The target was the DNA repair protein RadC from Hydrobacter penzbergensis.

Target sequence: MGQKLLRNDWNIVSEVELVYKSKMKASERPQLKQIIDVVEFLKQNWDANRIELLEQFKVILMNRSLRVLGIYEVSSGGVSGTMVDPKLIFMAALKMNANTLILAHNHPSGNPEPSEADKKVTQKIKDAANLLDMRLVDHIILTTEGFYSFADEGLL

Starting minibinder: MLKESDYQFLKASGLSPELRENYKRNEKYIFKKLKNELKEQGVPESYFEKLGKRVMKRFAEIMKELNRDVFFVEAYDIVQKLIDEEIEKLQ

Modelled complex:
């Protein structure tokens, strides 16, 4: 990146977080074979204290075998469906040599249904992934009591 | 409109119990994706049941030929190809 480095500013390094916890499978990467595996992985990697408080948007980065390379928080605190920057998602995906992406975010309200903004961002990321020979295979919306899967509902 | 009656061919397809379970796990995606894609392509709703049955039958045949579990991503790809083939036949 051609960005000017500021003192105490390591955004490129600190923003690309390999959230691959040592608690996941003994030294082996989780494999997300079905939608329920994805939901369980997300629940294990989501702060239960925040799921009803603020909207967080994350991306799961995977290889072609659907093994998790990492989970990256893209944004936090957006209430009105703000701003998933595709550049951040794909910068992380390229650095990790990811092929397969899953988007996830929570609705603090408890309503798992996607907004129109959710649908638009999903389509935008799907299109961008395709251009880069990557795959967006699902978008999961989490709530305390349930989830919504774009793929499960046929929107992806 | 796709219905649960579409499941009848699954029992007649000759899939092993294990493959039938894998098919059933993927089926929800298949129904939803098929409906949305046919609608986006402007296919009359009167065709949905006929085309859906053909796609589901062909998917079951492919699963039998593969003779292994199909991950949801792979199932999604197979179904998309089958839908594309059916739509191409309408043109």
């Amino acid at each position: 990146m051609g960005q000017k480095l500021l003192r105490n500013d390591w955004n490129i390094v600190s923003e690309v977080e390999l959230v691959y916890k040592s608690k996941m499978k003994a030294s082996e990467r989780p494999q997300l074979k079905q939608i329920i595996d994805v939901v369980e992985f997300l629940k294990q990697n989501w702060d239960a204290n925040r799921i009803e408080l603020l909207e967080q948007f994350k991306v799961i980065l995977m290889n072609r075998s659907l093994r998790v390379l990492g989970i990256y928080e893209v944004s936090s605190g957006g209430v009105s469906g703000t701003m998933v920057d595709p550049k951040l998602i794909f910068m992380a995906a390229l650095k990790m040599n990811a092929n397969t992406l899953i988007l996830a975010h929570n609705h603090p309200s408890g309503n798992p249904e996607p907004s129109e903004a959710d649908k638009k961002v999903t389509q935008k990321i799907k299109d961008a992934a395709n251009l880069l020979d990557m795959r967006l295979v699902d978008h999961i919306i989490l709530t305390t009591e349930g989830f919504y899967s774009f793929a499960d509902e046929g929107l992806l | 409109m796709l219905k649960e009656s579409d499941y009848q061919f699954l029992k007649a397809s000759g899939l092993s119990p294990e493959l039938r379970e894998n098919y059933k796990r993927n089926e929800k995606y298949i129904f939803k994706k098929l409906k949305n894609e046919l609608k986006e392509q402007g296919v009359p709703e009167s065709y949905f049941e006929k085309l859906g049955k053909r796609v589901m039958k062909r998917f079951a045949e492919i699963m039998k030929e593969l003779n292994r579990d199909v991950f949801f991503v792979e199932a999604y790809d197979i179904v998309q190809k089958l839908i594309d083939e059916e739509i191409e036949k309408l043109q």

All structures and binding outcomes described here were predicted by computation, and none was measured experimentally.

## Trial 1: K28H and F71K

Following K28H in binder helix 2 and F71K in a binder loop, the target was predicted to be bound worse than by the starting design. Neither version could be placed reliably on the target, so no contact explained the difference. The starting design was kept.

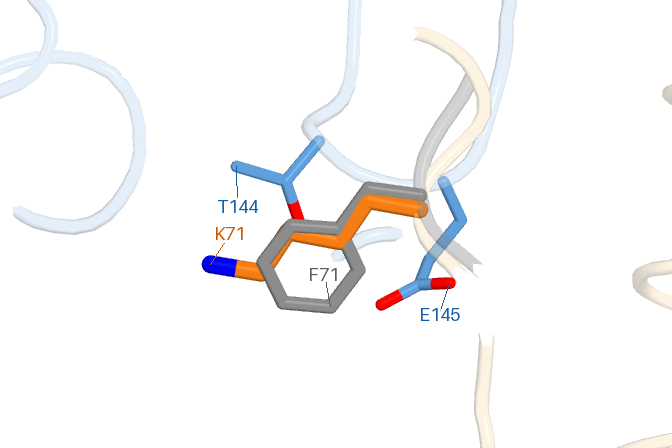
F71K near target Thr144 and Glu145, with the old binder laid onto the new pose; close-ups show the old side chain gray, the new one orange and target residues blue. Only one of the repeated predictions is pictured each time, with dashes for its possible hydrogen bonds; only those that persist from model to model count as bonds in the text.

## Trial 2: Y76R

When Y76R was made in binder helix 4, predicted binding was better. The binder, previously without a dependable position, now had defined contacts. Its Arg76 formed salt bridges with target Asp138 and Asp152, hydrogen-bonded to the backbone of target Val137 and rested against target Ala151. A long, positively charged side chain probably suited these acidic and backbone groups better than neutral tyrosine. Y76R was carried forward.

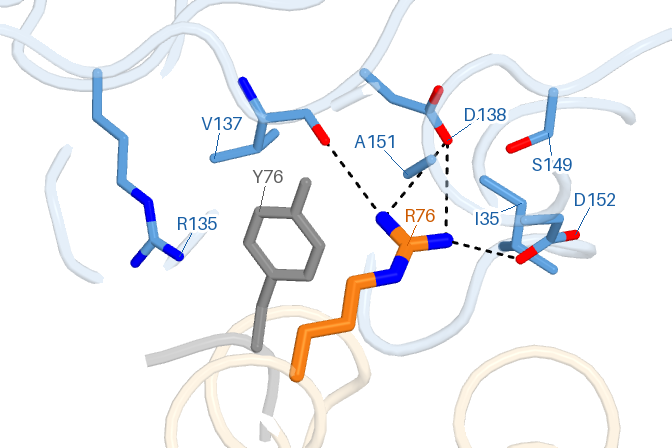
Y76R among target residues including Val137, Asp138, Ala151 and Asp152.

## Trial 3: R25L, K28R and F72D

Once R25L, K28R and F72D were introduced, the modelled interaction weakened relative to the best design so far. In binder helix 4, Phe72 had lain against target Lys33, Gln34, Ile35, Val38 and Leu66. Asp72 kept the backbone hydrogen bond to target Lys33 and added one to the Ile35 backbone, but packed only against Gln34.

In helix 2, binder position 25 lost its contact with target Gln34, and position 28 moved its salt bridge from target Glu153 to Asp152. Binder Arg76 also lost its bonds to target Val137 and Asp138. Placing a charge on a nonpolar patch was a plausible cost, although no swap was isolated. All three were dropped.

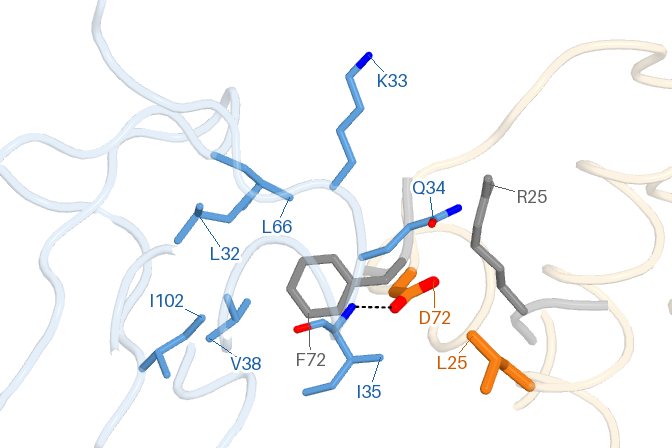
F72D and R25L near target Lys33, Gln34, Ile35, Val38 and Leu66.

## Trial 4: K32R and F72Y

With K32R and F72Y in place, the binder was predicted to fall far short of the best design so far. Binder Lys32 had formed a salt bridge with target Glu153, and binder Phe72 had covered the patch around target Ile35. Although both swaps were chemically conservative, the variant had no reliable binding position, and neither was kept.

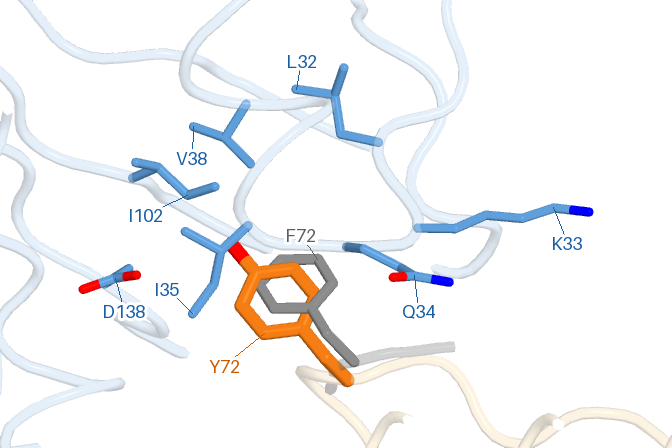
F72Y with target Lys33, Ile35, Val38 and Asp138.

## Trial 5: R25F and F72Y

For this binder, R25F with F72Y greatly hindered predicted binding. Binder Arg25 had leaned on target Gln34, which binder Phe72 also touched, but the new complex was too uncertain for contacts to be assigned. F72Y was shared with the previous trial, making it a suspect without establishing it as the cause. The pair was discarded.

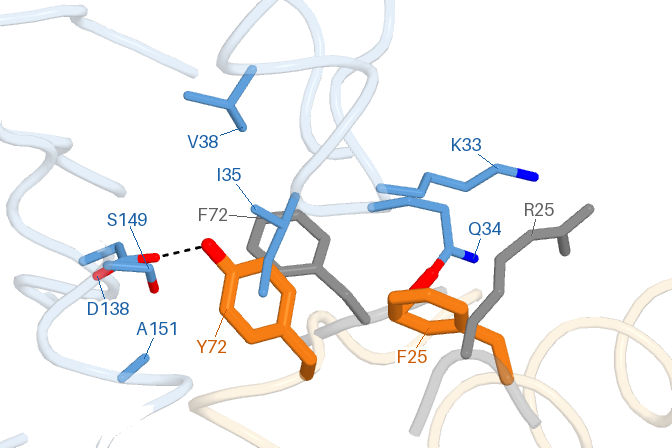
F72Y and R25F near target Gln34, Ile35, Val38 and Asp138.

## Trial 6: N22Y, R25H and K33E

Following N22Y, R25H and K33E, all in binder helix 2, the target was expected to be bound far worse than by the best design so far. Binder Arg25 had rested on target Gln34 and binder Asn22 had grazed it, while binder Lys33 had only brushed target Gly154 and Leu156. The variant could not be positioned with confidence. An added negative charge near target Asp152 and Glu153 may have been unfavorable, but the effects could not be separated. None of the swaps was retained.

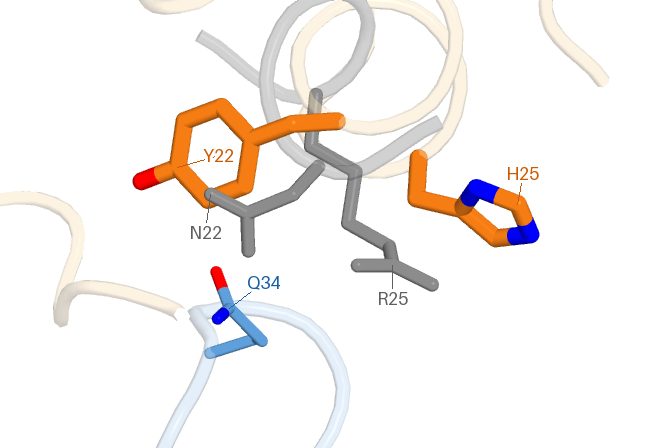
R25H and N22Y beside target Gln34, with the variant laid onto the earlier design's pose.

## Trial 7: N36I and F72P

When N36I and F72P were made, computed binding was much poorer, and no dependable arrangement emerged. Binder Asn36, in helix 2, had made only glancing contact with target Glu153 and Gly154, whereas binder Phe72 had packed extensively. Proline lacks both an aromatic ring and a backbone NH, so it may have disturbed the packing and the local backbone together. Both swaps were dropped.

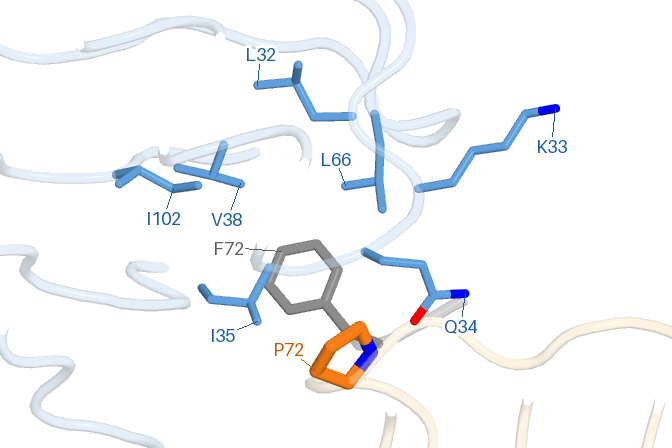
F72P near target Lys33, Ile35, Val38 and Leu66, with the variant laid onto the earlier design's pose.

## Trial 8: P17D and E88D

Once P17D in binder helix 2 and E88D in helix 4 were introduced, the predicted interaction weakened. Neither position touched the target consistently, before or after. Binder Arg25 lost its contact with target Gln34, suggesting an indirect effect, but the contacts offered no fuller explanation. The best design so far was unchanged.

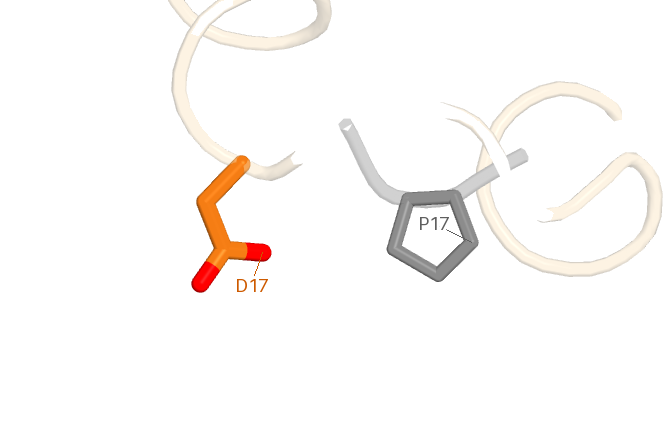
P17D, with the old binder laid onto the new pose and no target residue close enough to draw.

## Trial 9: F71W

With F71W in place, the binder was predicted to roughly match the best design so far. In the binder loop, Phe71 had lain against target Gln31, Lys33 and Leu66. Trp71 kept these contacts and also reached target Ser65. Extra aromatic surface apparently brought little on this largely polar stretch, and the swap was not adopted.

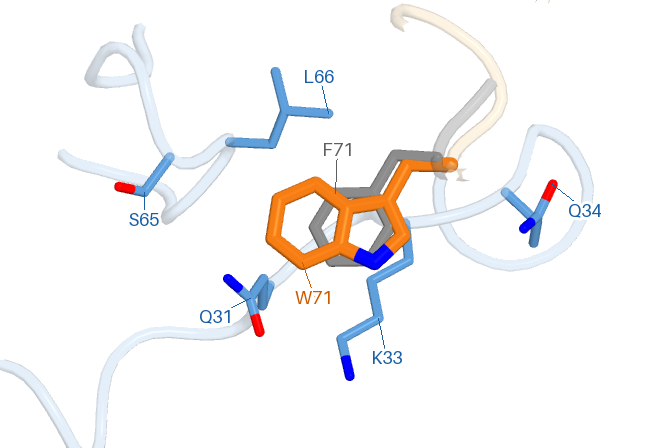
F71W with target Gln31, Lys33, Ser65 and Leu66.

## Trial 10: Y29H and F71D

For this binder, Y29H with F71D helped predicted binding. In binder helix 2, Tyr29 had touched target Ala151, whereas His29 sat against target Ile35 and Asp152. Binder Asp71 gave up target Gln31 but stayed against target Lys33 and Leu66, where the lysine's positive charge may have suited it, although no salt bridge appeared.

Other contacts shifted as well. Binder Phe72 exchanged target Leu66 for Val137, and binder Arg76 lost its salt bridge to target Asp138 while gaining packing and a backbone hydrogen bond at target Leu156. Binder Lys28 lost its salt bridge to target Glu153. Neither swap could be credited alone, and both were carried forward.

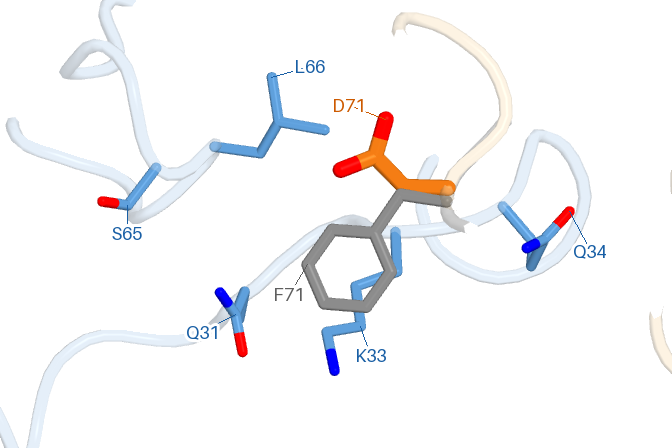
F71D beside target Gln31, Lys33 and Leu66.

## Trial 11: F72Y

Following F72Y alone, the target was predicted to be bound worse than by the best design so far. Binder Tyr72 kept the backbone hydrogen bond with target Lys33 and gained a hydrogen bond to target Asp138, but lost phenylalanine's contacts with target Val38 and Val137. Binder Lys33 also gained a bond to the backbone of target Leu156. The added polar contacts apparently did not repay the lost nonpolar packing, and Phe72 was retained.

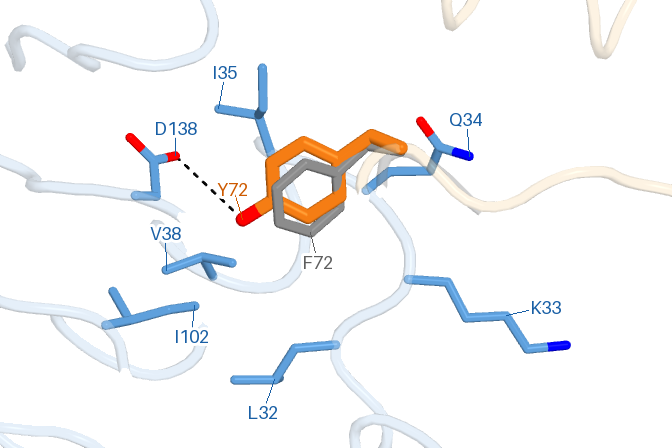
F72Y among target Lys33, Gln34, Ile35, Val38 and Asp138.

## Trial 12: F72W

When F72W was made, modelled binding was poorer. Binder Trp72 hydrogen-bonded to the backbone of target Leu32 and reached target Asp138 and Ala151, but no longer touched target Val38. The backbone hydrogen bond from binder Val70 to target Gln34 also disappeared. The larger ring may have fitted less closely and displaced the neighboring loop. The swap was dropped.

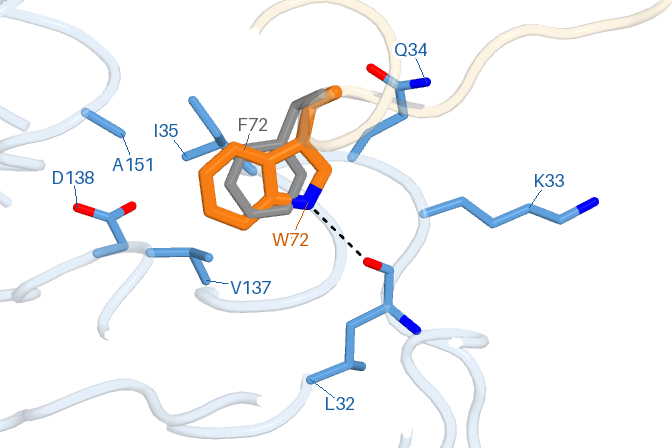
F72W with target Leu32, Ile35, Val137, Asp138 and Ala151.

## Trial 13: K28Y, D71A and F72L

Once K28Y, D71A and F72L were introduced, the predicted interaction weakened sharply, and the binder's placement became uncertain. Together the swaps removed binder Lys28's salt bridge to target Asp152, shortened the loop side chain facing target Lys33 and Leu66, and replaced the ring lying on target Ile35, Val38 and Val137. Any of these could have contributed, and none was kept.

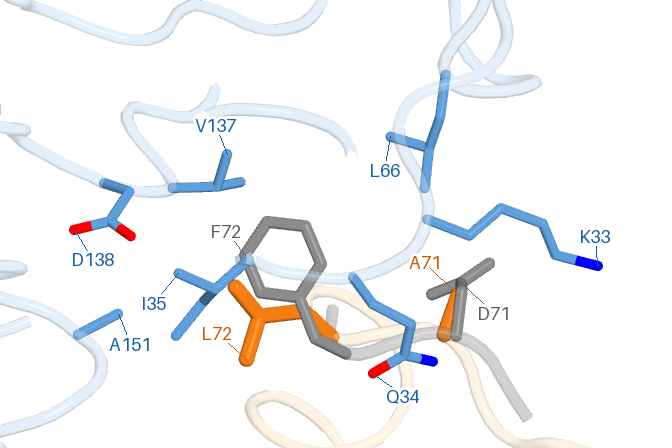
F72L and D71A near target Lys33, Ile35, Leu66 and Val137.

## Trial 14: D77F

With D77F in place, the binder was expected to underperform the best design so far by a wide margin. Asp77, in binder helix 4, had formed a salt bridge with target Arg135, whereas Phe77 found no lasting partner. Binder His29 shifted from target Ile35 and Asp152 to the Ala151 backbone, and binder Asn36 lost its hydrogen bond to the backbone of target Glu153. The charge pair therefore seemed to help position both helices, and Asp77 was retained.

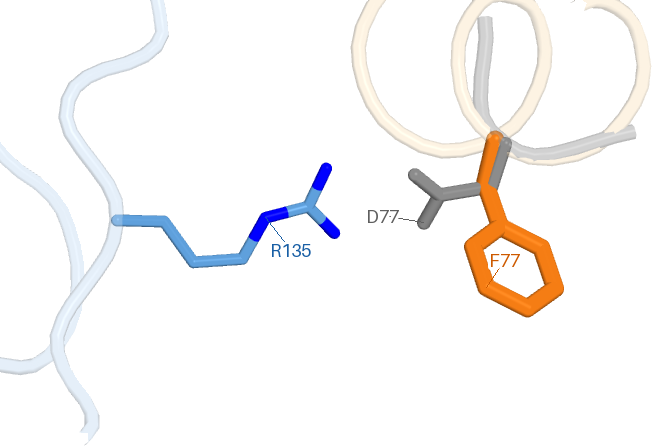
D77F beside target Arg135.

## Trial 15: R25K

For this binder, R25K helped predicted binding. Lys25 in binder helix 2 rested against target Gln34 just as arginine had, with the same charge on a smaller end group. The contacts did not explain the gain. R25K was carried forward.

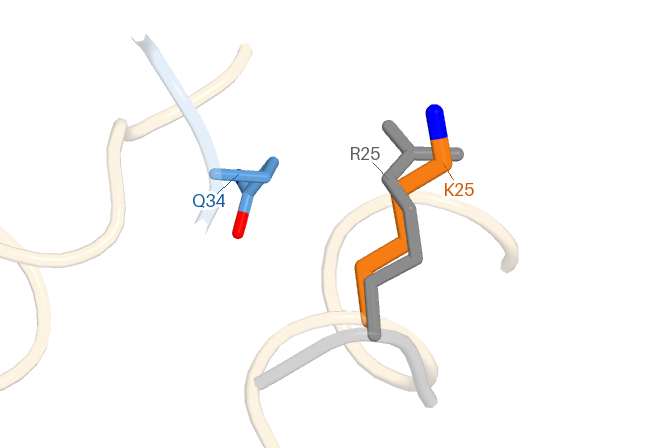
R25K beside target Gln34.

## Trial 16: K25L, K28R and K33R

Following K25L, K28R and K33R in binder helix 2, the target was predicted to be bound better than by the best design so far. Binder Leu25 preserved the contact with target Gln34. Binder Lys28 had by then no consistent partner, whereas Arg28 formed salt bridges with target Asp152 and Glu153 and hydrogen-bonded to the Asp152 backbone. Binder Arg33 turned lysine's marginal contacts into packing on target Gly154 and a hydrogen bond to the backbone of target Leu156. Binder Arg76 settled against target Val137, though close to the like charge of target Arg135.

Arginine's reach and multiple hydrogen-bond donors probably suited this acidic end of the target, but no swap was isolated. Leu25 and Arg28 had also appeared in trial 3, which suggested that Asp72 or the earlier background accounted for that loss. All three swaps were kept.

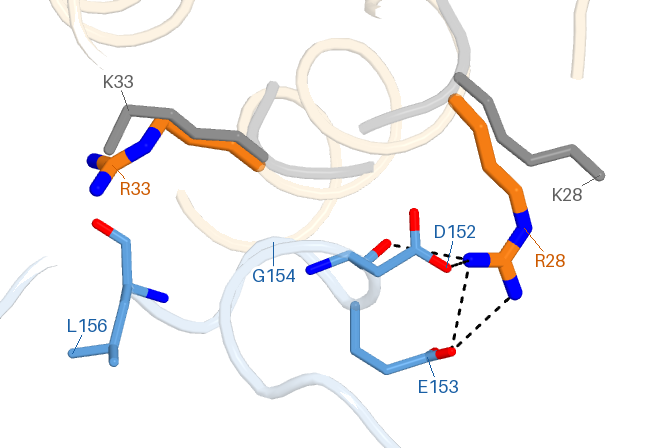
K28R and K33R with target Asp152, Glu153, Gly154 and Leu156.

## The final design

The overall best design came from trial 16 and differed from the start by R25L, K28R, Y29H, K33R, F71D and Y76R. Its predicted binding was far better than that of the starting design, and its interface was modelled with confidence.

Final sequence: MLKESDYQFLKASGLSPELRENYKLNERHIFKRLKNELKEQGVPESYFEKLGKRVMKRFAEIMKELNRDVDFVEARDIVQKLIDEEIEKLQ

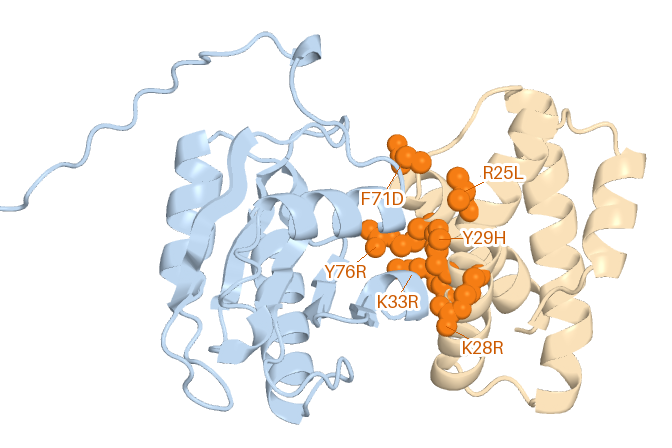
The whole final complex, with the target pale blue, the binder pale orange and side chains that differ from the start as orange spheres.

## What the predictions favored

In binder helix 4, the predictions favored Phe72 on the nonpolar patch of target Ile35, Val38 and Val137, Arg76 bonding to the target backbone at Val137 and Leu156, and an acidic Asp77 paired with target Arg135. Single swaps supported each of these choices. Nearby, binder Val73 added nonpolar packing, and backbone hydrogen bonds joined binder Val70 and Phe72 to target Gln34 and Lys33, respectively. Binder position 71 did not need an aromatic ring.

In helix 2, they favored positive side chains at binder positions 28, 32 and 33, together with polar His29 and Asn36, facing the target's acidic end from Asp152 to Leu156. This evidence came from combined swaps and was less specific. Binder position 25 accepted lysine or leucine against target Gln34.

The clearest changes to avoid were trading the Asp77 salt bridge for an aromatic side chain and replacing binder Phe72. Every variant lacking that phenylalanine was predicted to bind worse, even when the replacement added hydrogen bonds.